Mutating a minibinder against Immunity protein 30

The target was Immunity protein 30 from Marininema mesophilum: MYLEIGWPDFFKRGNEMIDSMDLIKELKDISLLETEDQCIKFEEIFAELYKRDDAKEYLEDLLEVFDDDVEAEEVMWSLLHYIETMPLHLLYKKILFKIEYLLNNAEYWTETIHYRMLNDDEAREVYKILFDDSNDQTKSLVKDLLNKIKNEDAVRFESKVDYVLGE

The starting binder was an 80-residue minibinder: MKKEEIKKIFALLDIPFEKLIYELVEFVYMKINGKDDLSPADKIPVRKIFREVILELAEKDVSPKQIQEVVEKVLDKLED

Modelled complex:
Amino acid sequence: MYLEIGWPDFFKRGNEMIDSMDLIKELKDISLLETEDQCIKFEEIFAELYKRDDAKEYLEDLLEVFDDDVEAEEVMWSLLHYIETMPLHLLYKKILFKIEYLLNNAEYWTETIHYRMLNDDEAREVYKILFDDSNDQTKSLVKDLLNKIKNEDAVRFESKVDYVLGE
Amino acid sequence: MKKEEIKKIFALLDIPFEKLIYELVEFVYMKINGKDDLSPADKIPVRKIFREVILELAEKDVSPKQIQEVVEKVLDKLED
Repeated sequence: MYLEIGWPDFFKRGNEMIDSMDLIKELKDISLLETEDQCIKFEEIFAELYKRDDAKEYLEDLLEVFDDDVEAEEVMWSLLHYIETMPLHLLYKKILFKIEYLLNNAEYWTETIHYRMLNDDEAREVYKILFDDSNDQTKSLVKDLLNKIKNEDAVRFESKVDYVLGE
Repeated sequence: MKKEEIKKIFALLDIPFEKLIYELVEFVYMKINGKDDLSPADKIPVRKIFREVILELAEKDVSPKQIQEVVEKVLDKLED
């Protein structure tokens, strides 16, 4: 480990930094964001994660923080913005890997991620490449999800969904 | 406003331009409040303001292209 001098940090314990996985476990514990203290802690953890460069190692666990029952929805967008700073290939590879979990446990946020993917030209191209290389189960789940989005707003999304699905 | 409507409104802009609007809201918040940086606690009202900005733009039927043009002009001035 490279020695870092003058590292003031709310997230140090003893002579080492709090593990990023422990920070993410706390995000999961407070994911309902029911109190101002929870919202402040959530933002404090993202402020710390932005200082680190190991987030890609924990992207699967970060995705599990999304909570459809969240109260302060606007604060949960800090998680969404954070993961969208990652290379899109890595982000969508992990989302596709976890698609069944995400649809079962965070359908609202999974749909939000996919609306944003469909509306962004670069994101849509990256996603299509990864979708085309996915197994049949993943393709079936994604097809159901994207067709739901198409049915909700065909004017905006029909051609974009059909493009991703190869239809 | 229902969650489903909010989701669709946030999808009006692609990822890079929505991020630019958010960063503009942060910057303006800092300037109005005389701050050089935002604490984590400051992000909470910033997030609330950002949500209201997006909802207001959607209510006024401002096109995504118009929003993009405004944000680009403001950011060009602020990057100096």

The site was largely helical and acidic. Binder helix 1 lay along target Tyr108, Glu111 and Tyr115, helix 2 met target His81, Arg116 and Asp120, and helix 3 covered target Ile40, Glu43 and Glu74. All structures and binding outcomes were predicted by computation, and none was measured. Each variant was built from the best design so far, called the incumbent, and compared with it.

The first variant combined I44V and R51M in helix 3. Binder Ile44 rested on target Cys39 and Ile40, while Arg51 grazed target Glu74. In this mutant, predicted binding was enhanced, and it became the incumbent. Val44 kept the same partners, Met51 settled against target Glu74, and binder Arg47 gained contact with target Val75. Closer packing may explain the gain, though neither mutation was tested alone.

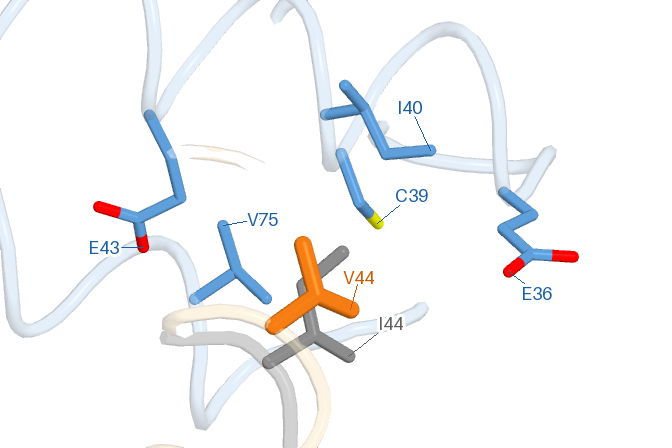
I44V is shown near target Cys39, Ile40 and Val75, with the old side chain gray, the new one orange and target residues blue. These views use one predicted model apiece and draw its polar contacts as dashes; the discussion ignores those that don't recur across predictions.

Next came K3R in helix 1 and D37P in a loop. Binder Lys3 hydrogen-bonded to target Asp68 and Tyr108, whereas Asp37 had no lasting contact. The pair tended to leave predicted binding alone, so the incumbent stayed. Arg3 added a salt bridge to target Glu73 and Pro37 found no partner, suggesting that an extra charge pair need not bring a net benefit.

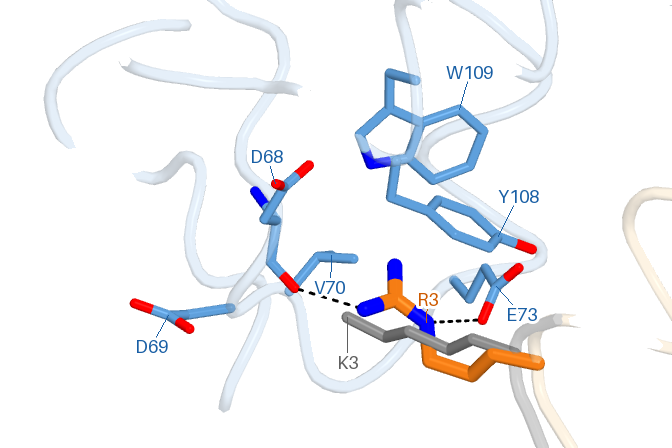
K3R is shown near target Asp68, Glu73 and Tyr108.

K8H changed a helix 1 lysine that only brushed target Tyr115 and Glu152. In the model, this variant seemed to bind about as strongly as the incumbent, and it was set aside. His8 lay against target Tyr115 and hydrogen-bonded to it, but that contact apparently added little.

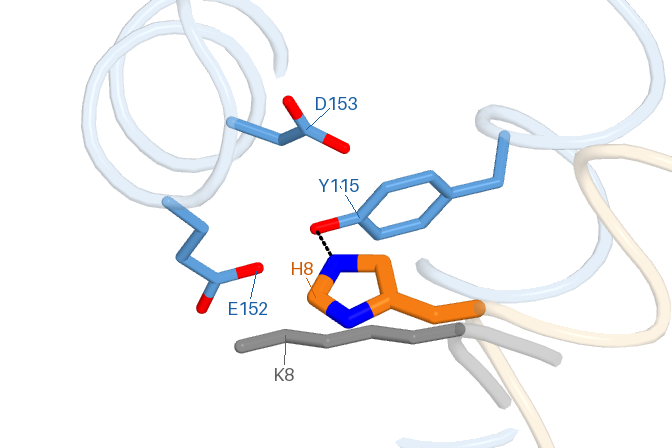
K8H is shown near target Tyr115, Glu152 and Asp153.

K3I and K43I replaced two binder lysines, one touching target Asp68 and Tyr108, the other reaching from helix 3 to target Glu43. Together they greatly weakened predicted binding and were discarded. The variant could not be placed reliably, so its contacts were unknown. Losing two positive charges beside an acidic surface was one possible cause.

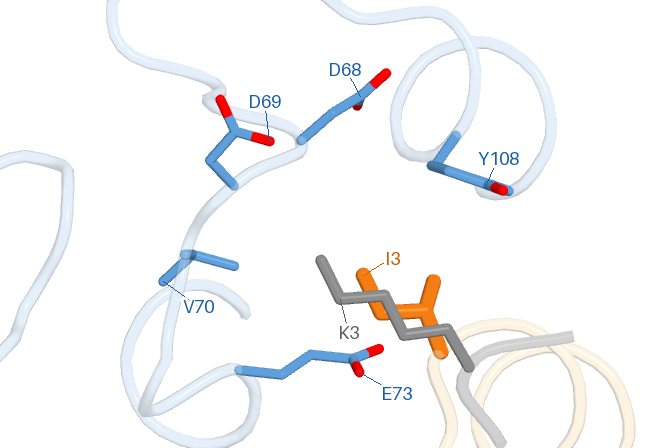
K3I is shown near target Asp68, Glu73 and Tyr108.

P40K and F50Y both fell in helix 3. Binder Pro40 sat against target Trp7, Glu43, Glu44 and Ala47, while Phe50 hardly reached target His81. With these mutations, the complex was expected to form far less readily, and the incumbent stood. No dependable arrangement emerged. Proline's compact, rigid ring may have suited this end of the helix, although the tyrosine could also have contributed.

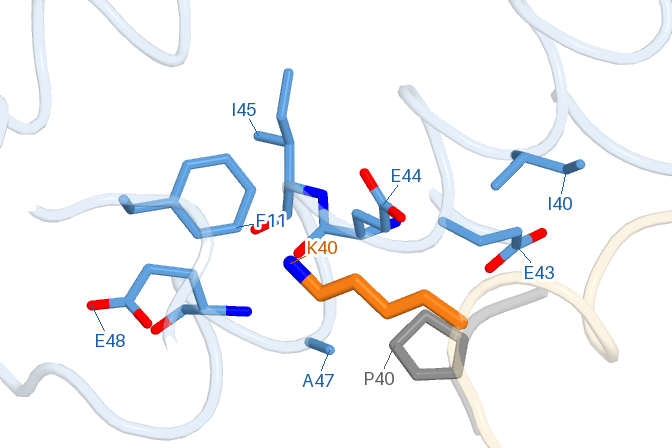
P40K, laid onto the earlier design's pose, is shown near target Glu43, Glu44 and Ala47.

I6Y and K19Y put tyrosines into helices 1 and 2. Binder Ile6 had skimmed target Glu73 and Tyr108, and Lys19 had just reached target Glu84. Bearing both substitutions, the binder was predicted to bind more strongly and became the incumbent. Tyr6 packed against target Glu73, while Tyr19 lay on target His81 and hydrogen-bonded to its backbone and to Glu84. Binder Glu4 also ceased to sit near the like charge of target Glu111, though binder Lys7 lost target Thr112. The rings probably filled space that the old side chains had left open.

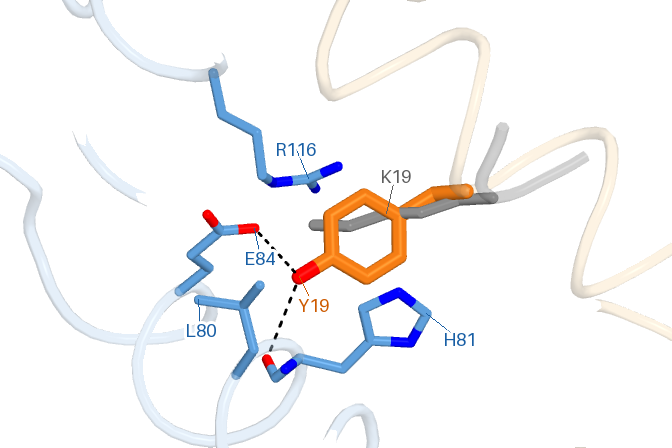
K19Y is shown near target Leu80, His81, Glu84 and Arg116.

K43R and R47K exchanged basic residues in helix 3. Binder Lys43 touched target Glu43, and Arg47 spanned target Glu74, Val75, Trp77, Ser78 and His81. The mutant's computed binding was diminished, and it was dropped. Arg43 still touched Glu43, while Lys47 kept hydrogen bonds to target Ser78 and His81 but lost packing against Val75, Trp77 and His81. Since charge was conserved, arginine's broad, flat tip probably mattered at position 47.

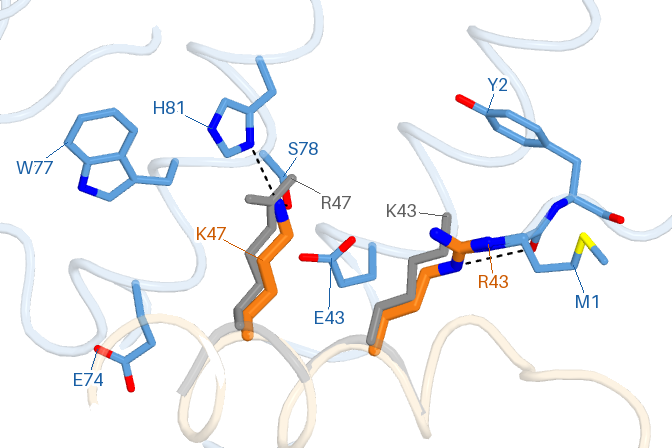
R47K and K43R are shown near target Glu43, Glu74, Trp77, Ser78 and His81.

I15D introduced an acid into helix 2, where binder Ile15 leaned on target Arg116 and Asp120. The mutation worsened predicted binding and was not kept. Asp15 formed a salt bridge with Arg116 but also sat close to target Glu84 and Asp120. Repulsion from those acids likely outweighed the attraction.

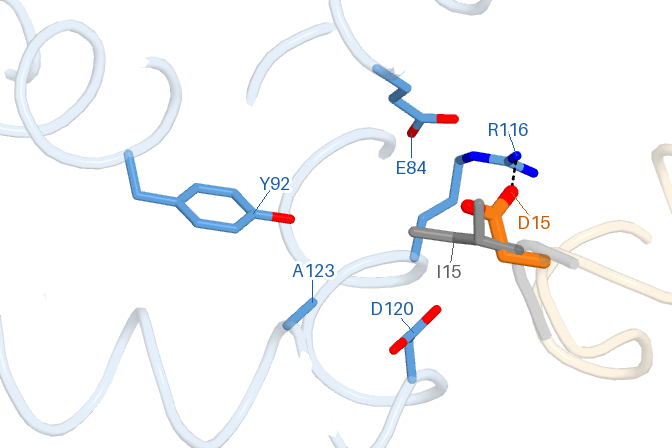
I15D is shown near target Glu84, Arg116 and Asp120.

P40H and M51W enlarged two helix 3 residues. Binder Pro40 touched target Glu43 and Glu44, and Met51 touched target Glu74 and Trp77. As modelled, the variant bound far less strongly than the incumbent, which remained. With no trustworthy placement to inspect, crowding by either ring or the loss of proline could only be suspected.

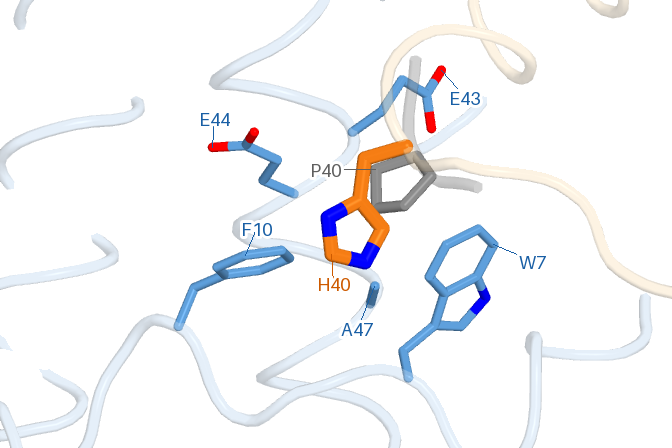
P40H is shown near target Trp7, Glu43, Glu44 and Ala47.

Also in helix 3, K43M was paired with I54L. Binder Lys43 lay against target Glu43, and Ile54 had no consistent partner. The mutations left predicted binding essentially unchanged and were not adopted. Met43 kept the Glu43 contact, Leu54 made none, and binder Tyr6 lost its packing against target Glu73. Small effects may have cancelled.

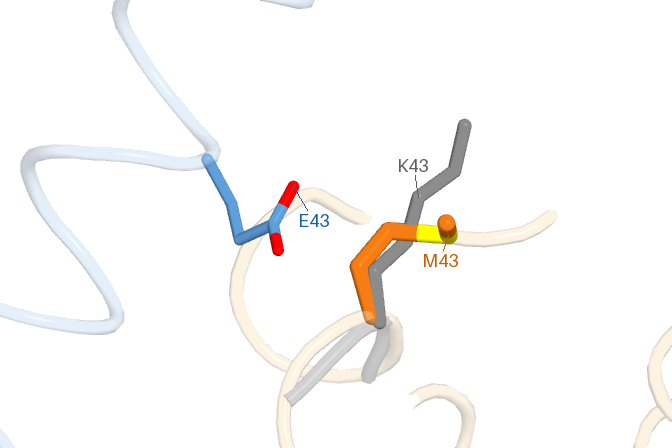
K43M is shown beside target Glu43.

I15P replaced the isoleucine near the start of helix 2 that touched target Arg116 and Asp120. With proline there, the complex was predicted to form more readily, and the mutation was carried forward. Pro15 kept both partners and added target Asn119. Proline often suits the first turn of a helix, and it may have steadied this one without the repulsion that aspartate brought.

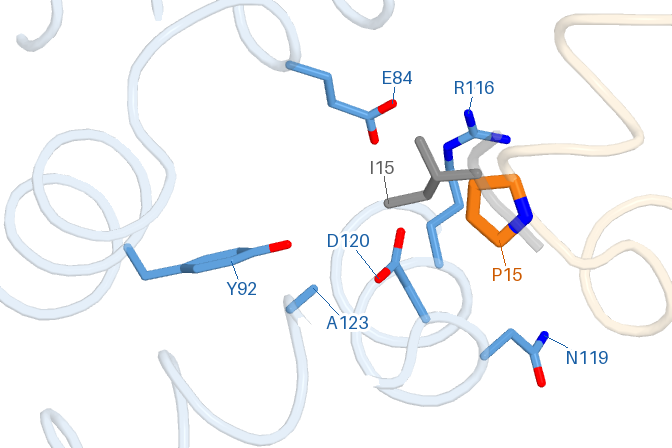
I15P is shown near target Arg116, Asn119 and Asp120.

A11Y in helix 1 came with P40M in helix 3. Binder Ala11 nestled against target Tyr115 and Phe157, its backbone hydrogen-bonded to target Asn119, while Pro40 met target Glu43 and Glu44. Bearing these substitutions, the binder was expected to bind much less strongly, and both were rejected. The modelling gave no convincing complex. Tyrosine may have been too large for alanine's space, but the loss also resembled those of the earlier variants lacking Pro40.

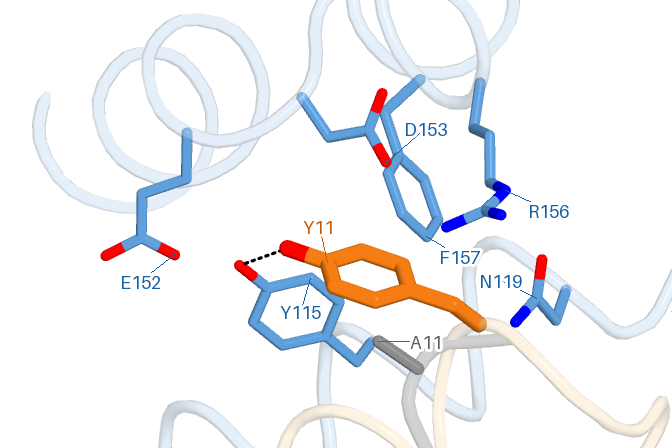
A11Y is shown near target Tyr115, Asn119 and Phe157.

K3R returned, this time with F10R, both in helix 1. Binder Lys3 contacted target Asp68 and Tyr108, and Phe10 rested on target Trp77. Predicted binding was enhanced, making this mutant the incumbent. Arg3 again bridged to target Glu73. Arg10 ran along target Tyr108, Thr112 and Tyr115, hydrogen-bonded to Thr112 and the Tyr108 backbone, and took over binder Lys7's salt bridge with target Glu111. Binder Leu13 gained target Trp77 and Asn119, and binder Pro16 gained target Asp120. Because K3R had brought no gain alongside D37P, Arg10 was the likelier contributor, although it was never isolated.

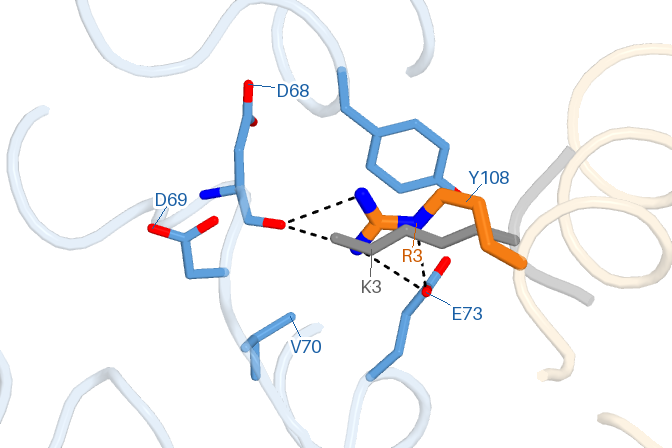
K3R is shown near target Asp68, Val70, Glu73 and Tyr108.

L12S altered a helix 1 leucine that lightly touched target Asn119 and Arg156, and L38I altered a loop leucine with no regular contact. The pair worsened computed binding, so both leucines stayed. Ser12 grazed only Arg156, and Ile38 found no partner. Binder Pro40 gained target Trp7, but binder Arg10, Ala11 and Leu13 lost packing against target Tyr108, Phe157 and Trp77, respectively. Leu12 may have helped to position its neighbors.

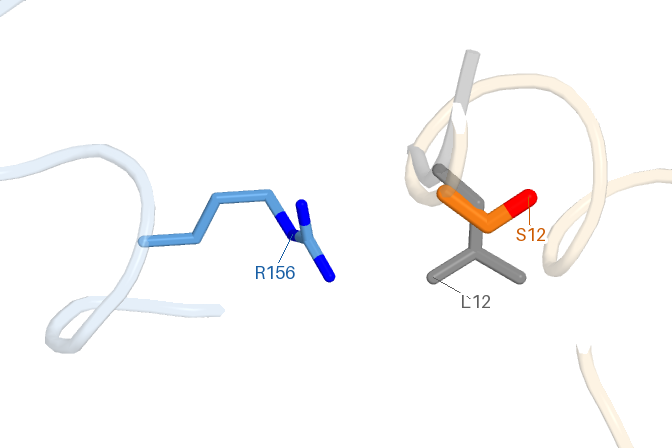
L12S is shown beside target Arg156.

D80S changed the binder's C-terminal residue, which lay away from the interface. The variant seemed to bind about as strongly as the incumbent in the prediction and was not retained. Ser80 made no lasting contact either, so the removed charge was probably too distant to matter.

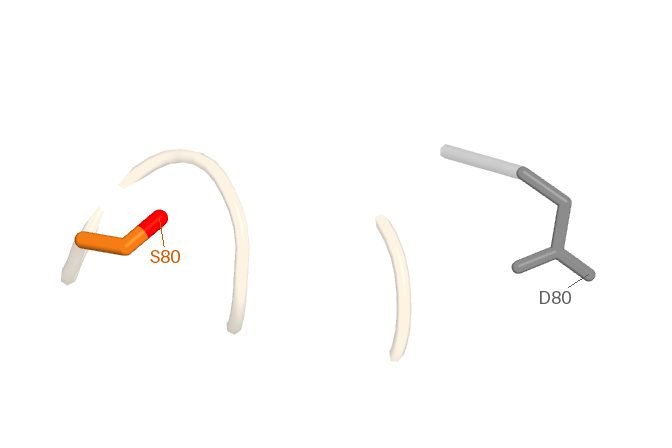
D80S is shown with the old binder laid onto the new pose and no target residue close enough to draw.

E18D shortened a helix 2 glutamate that hydrogen-bonded to target His81 and formed a salt bridge with target Arg116. The mutation weakened predicted binding and was discarded. Asp18 preserved both interactions, while binder Tyr22 lost target His81 and binder Tyr6 gained target Glu74. These contacts did not clearly explain the result, though the shorter reach may have shifted the helix.

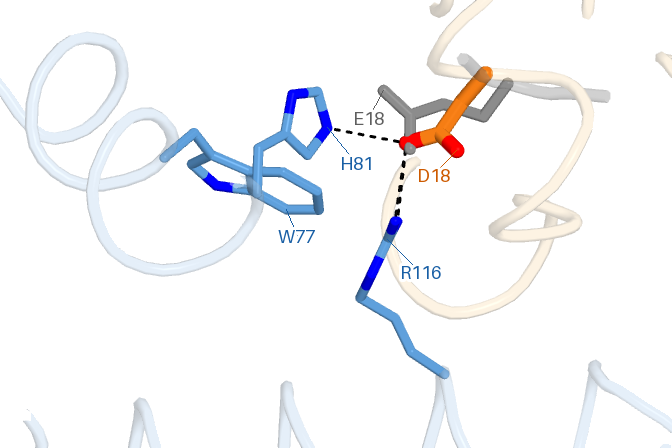
E18D is shown near target Trp77, His81 and Arg116.

V44F placed a ring in helix 3, where binder Val44 sat on target Cys39 and Ile40. After this change, the complex was expected to form less readily, and valine stayed. Phe44 reached target Glu36, Cys39 and Val75 but gave up Ile40, and binder Ala11 lost target Phe157. A patch that accepted isoleucine and valine was perhaps too tight for phenylalanine.

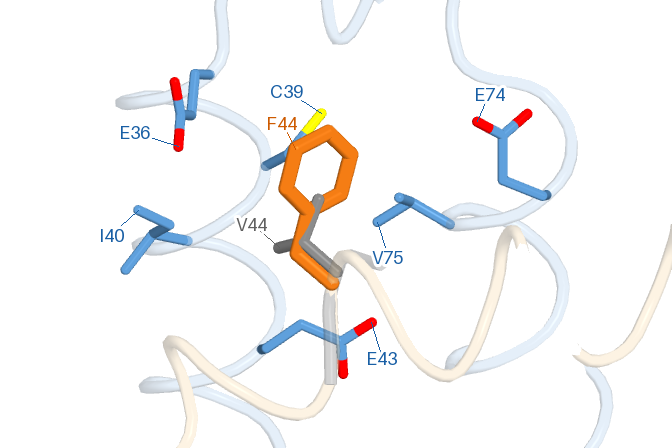
V44F is shown near target Glu36, Cys39, Ile40 and Val75.

K43M was then tried alone, replacing the helix 3 lysine beside target Glu43. Bearing this substitution, the binder was predicted to bind more strongly and became the incumbent. Met43 kept the same partner, and the contact changes lay elsewhere. Binder Tyr6 gained packing and a hydrogen bond with target Glu74, and binder Arg10 reached target Trp77, while binder Pro15 lost target Arg116 and Asn119 and binder Pro16 lost target Asp120. The local contact did not explain the gain. Since K43M with I54L had been neutral, its benefit probably depended on the surrounding sequence.

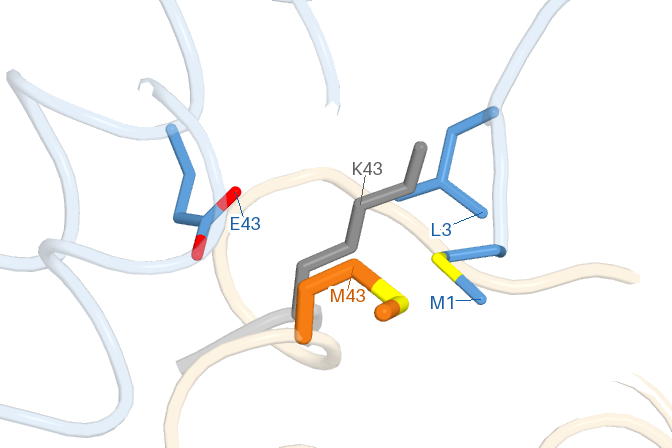
K43M is shown near target Met1, Leu3 and Glu43.

That variant was the best overall, with a confidently modelled interface and far better predicted binding than the start. It carried K3R, I6Y, F10R, I15P, K19Y, K43M, I44V and R51M: MKREEYKKIRALLDPPFEYLIYELVEFVYMKINGKDDLSPADMVPVRKIFMEVILELAEKDVSPKQIQEVVEKVLDKLED

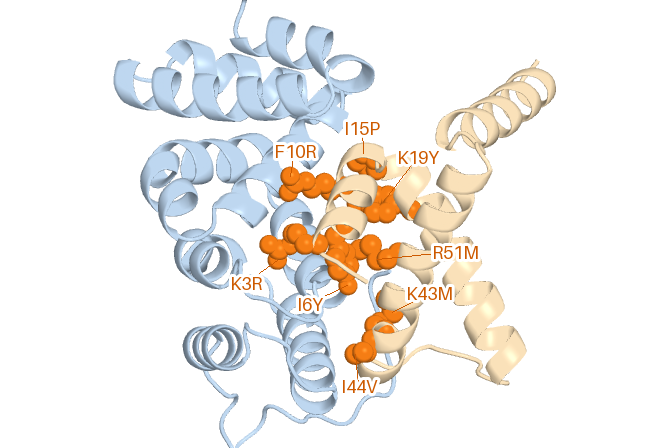
The whole final complex is shown with the target pale blue, the binder pale orange and side chains that differ from the start as orange spheres.

Along binder helix 1, the predictions favored arginines at positions 3 and 10, facing target Glu73 and Glu111 while lying against aromatic residues. These were accompanied by tyrosine at 6, a small alanine at 11 and leucines at 12 and 13. In helix 2, they favored proline at 15 and a full-length glutamate at 18 for target His81 and Arg116, with tyrosines at 19 and 22, both of which ended against target Met1. In helix 3, they favored proline at 40, a modest aliphatic residue at 44, arginine at 47 and methionines at 43 and 51.

The predictions disfavored an acid at binder position 15, a shorter acid at 18 and a bulky ring at 44. Paired mutations gave less certain warnings against replacing binder Pro40, Arg47 or Leu12, placing large aromatics at 11 or 51, or putting isoleucine at both 3 and 43. Overall, the modelled target preferred side chains that fitted its surface closely and suited all the nearby charges, and a new salt bridge alone was no assurance of improvement.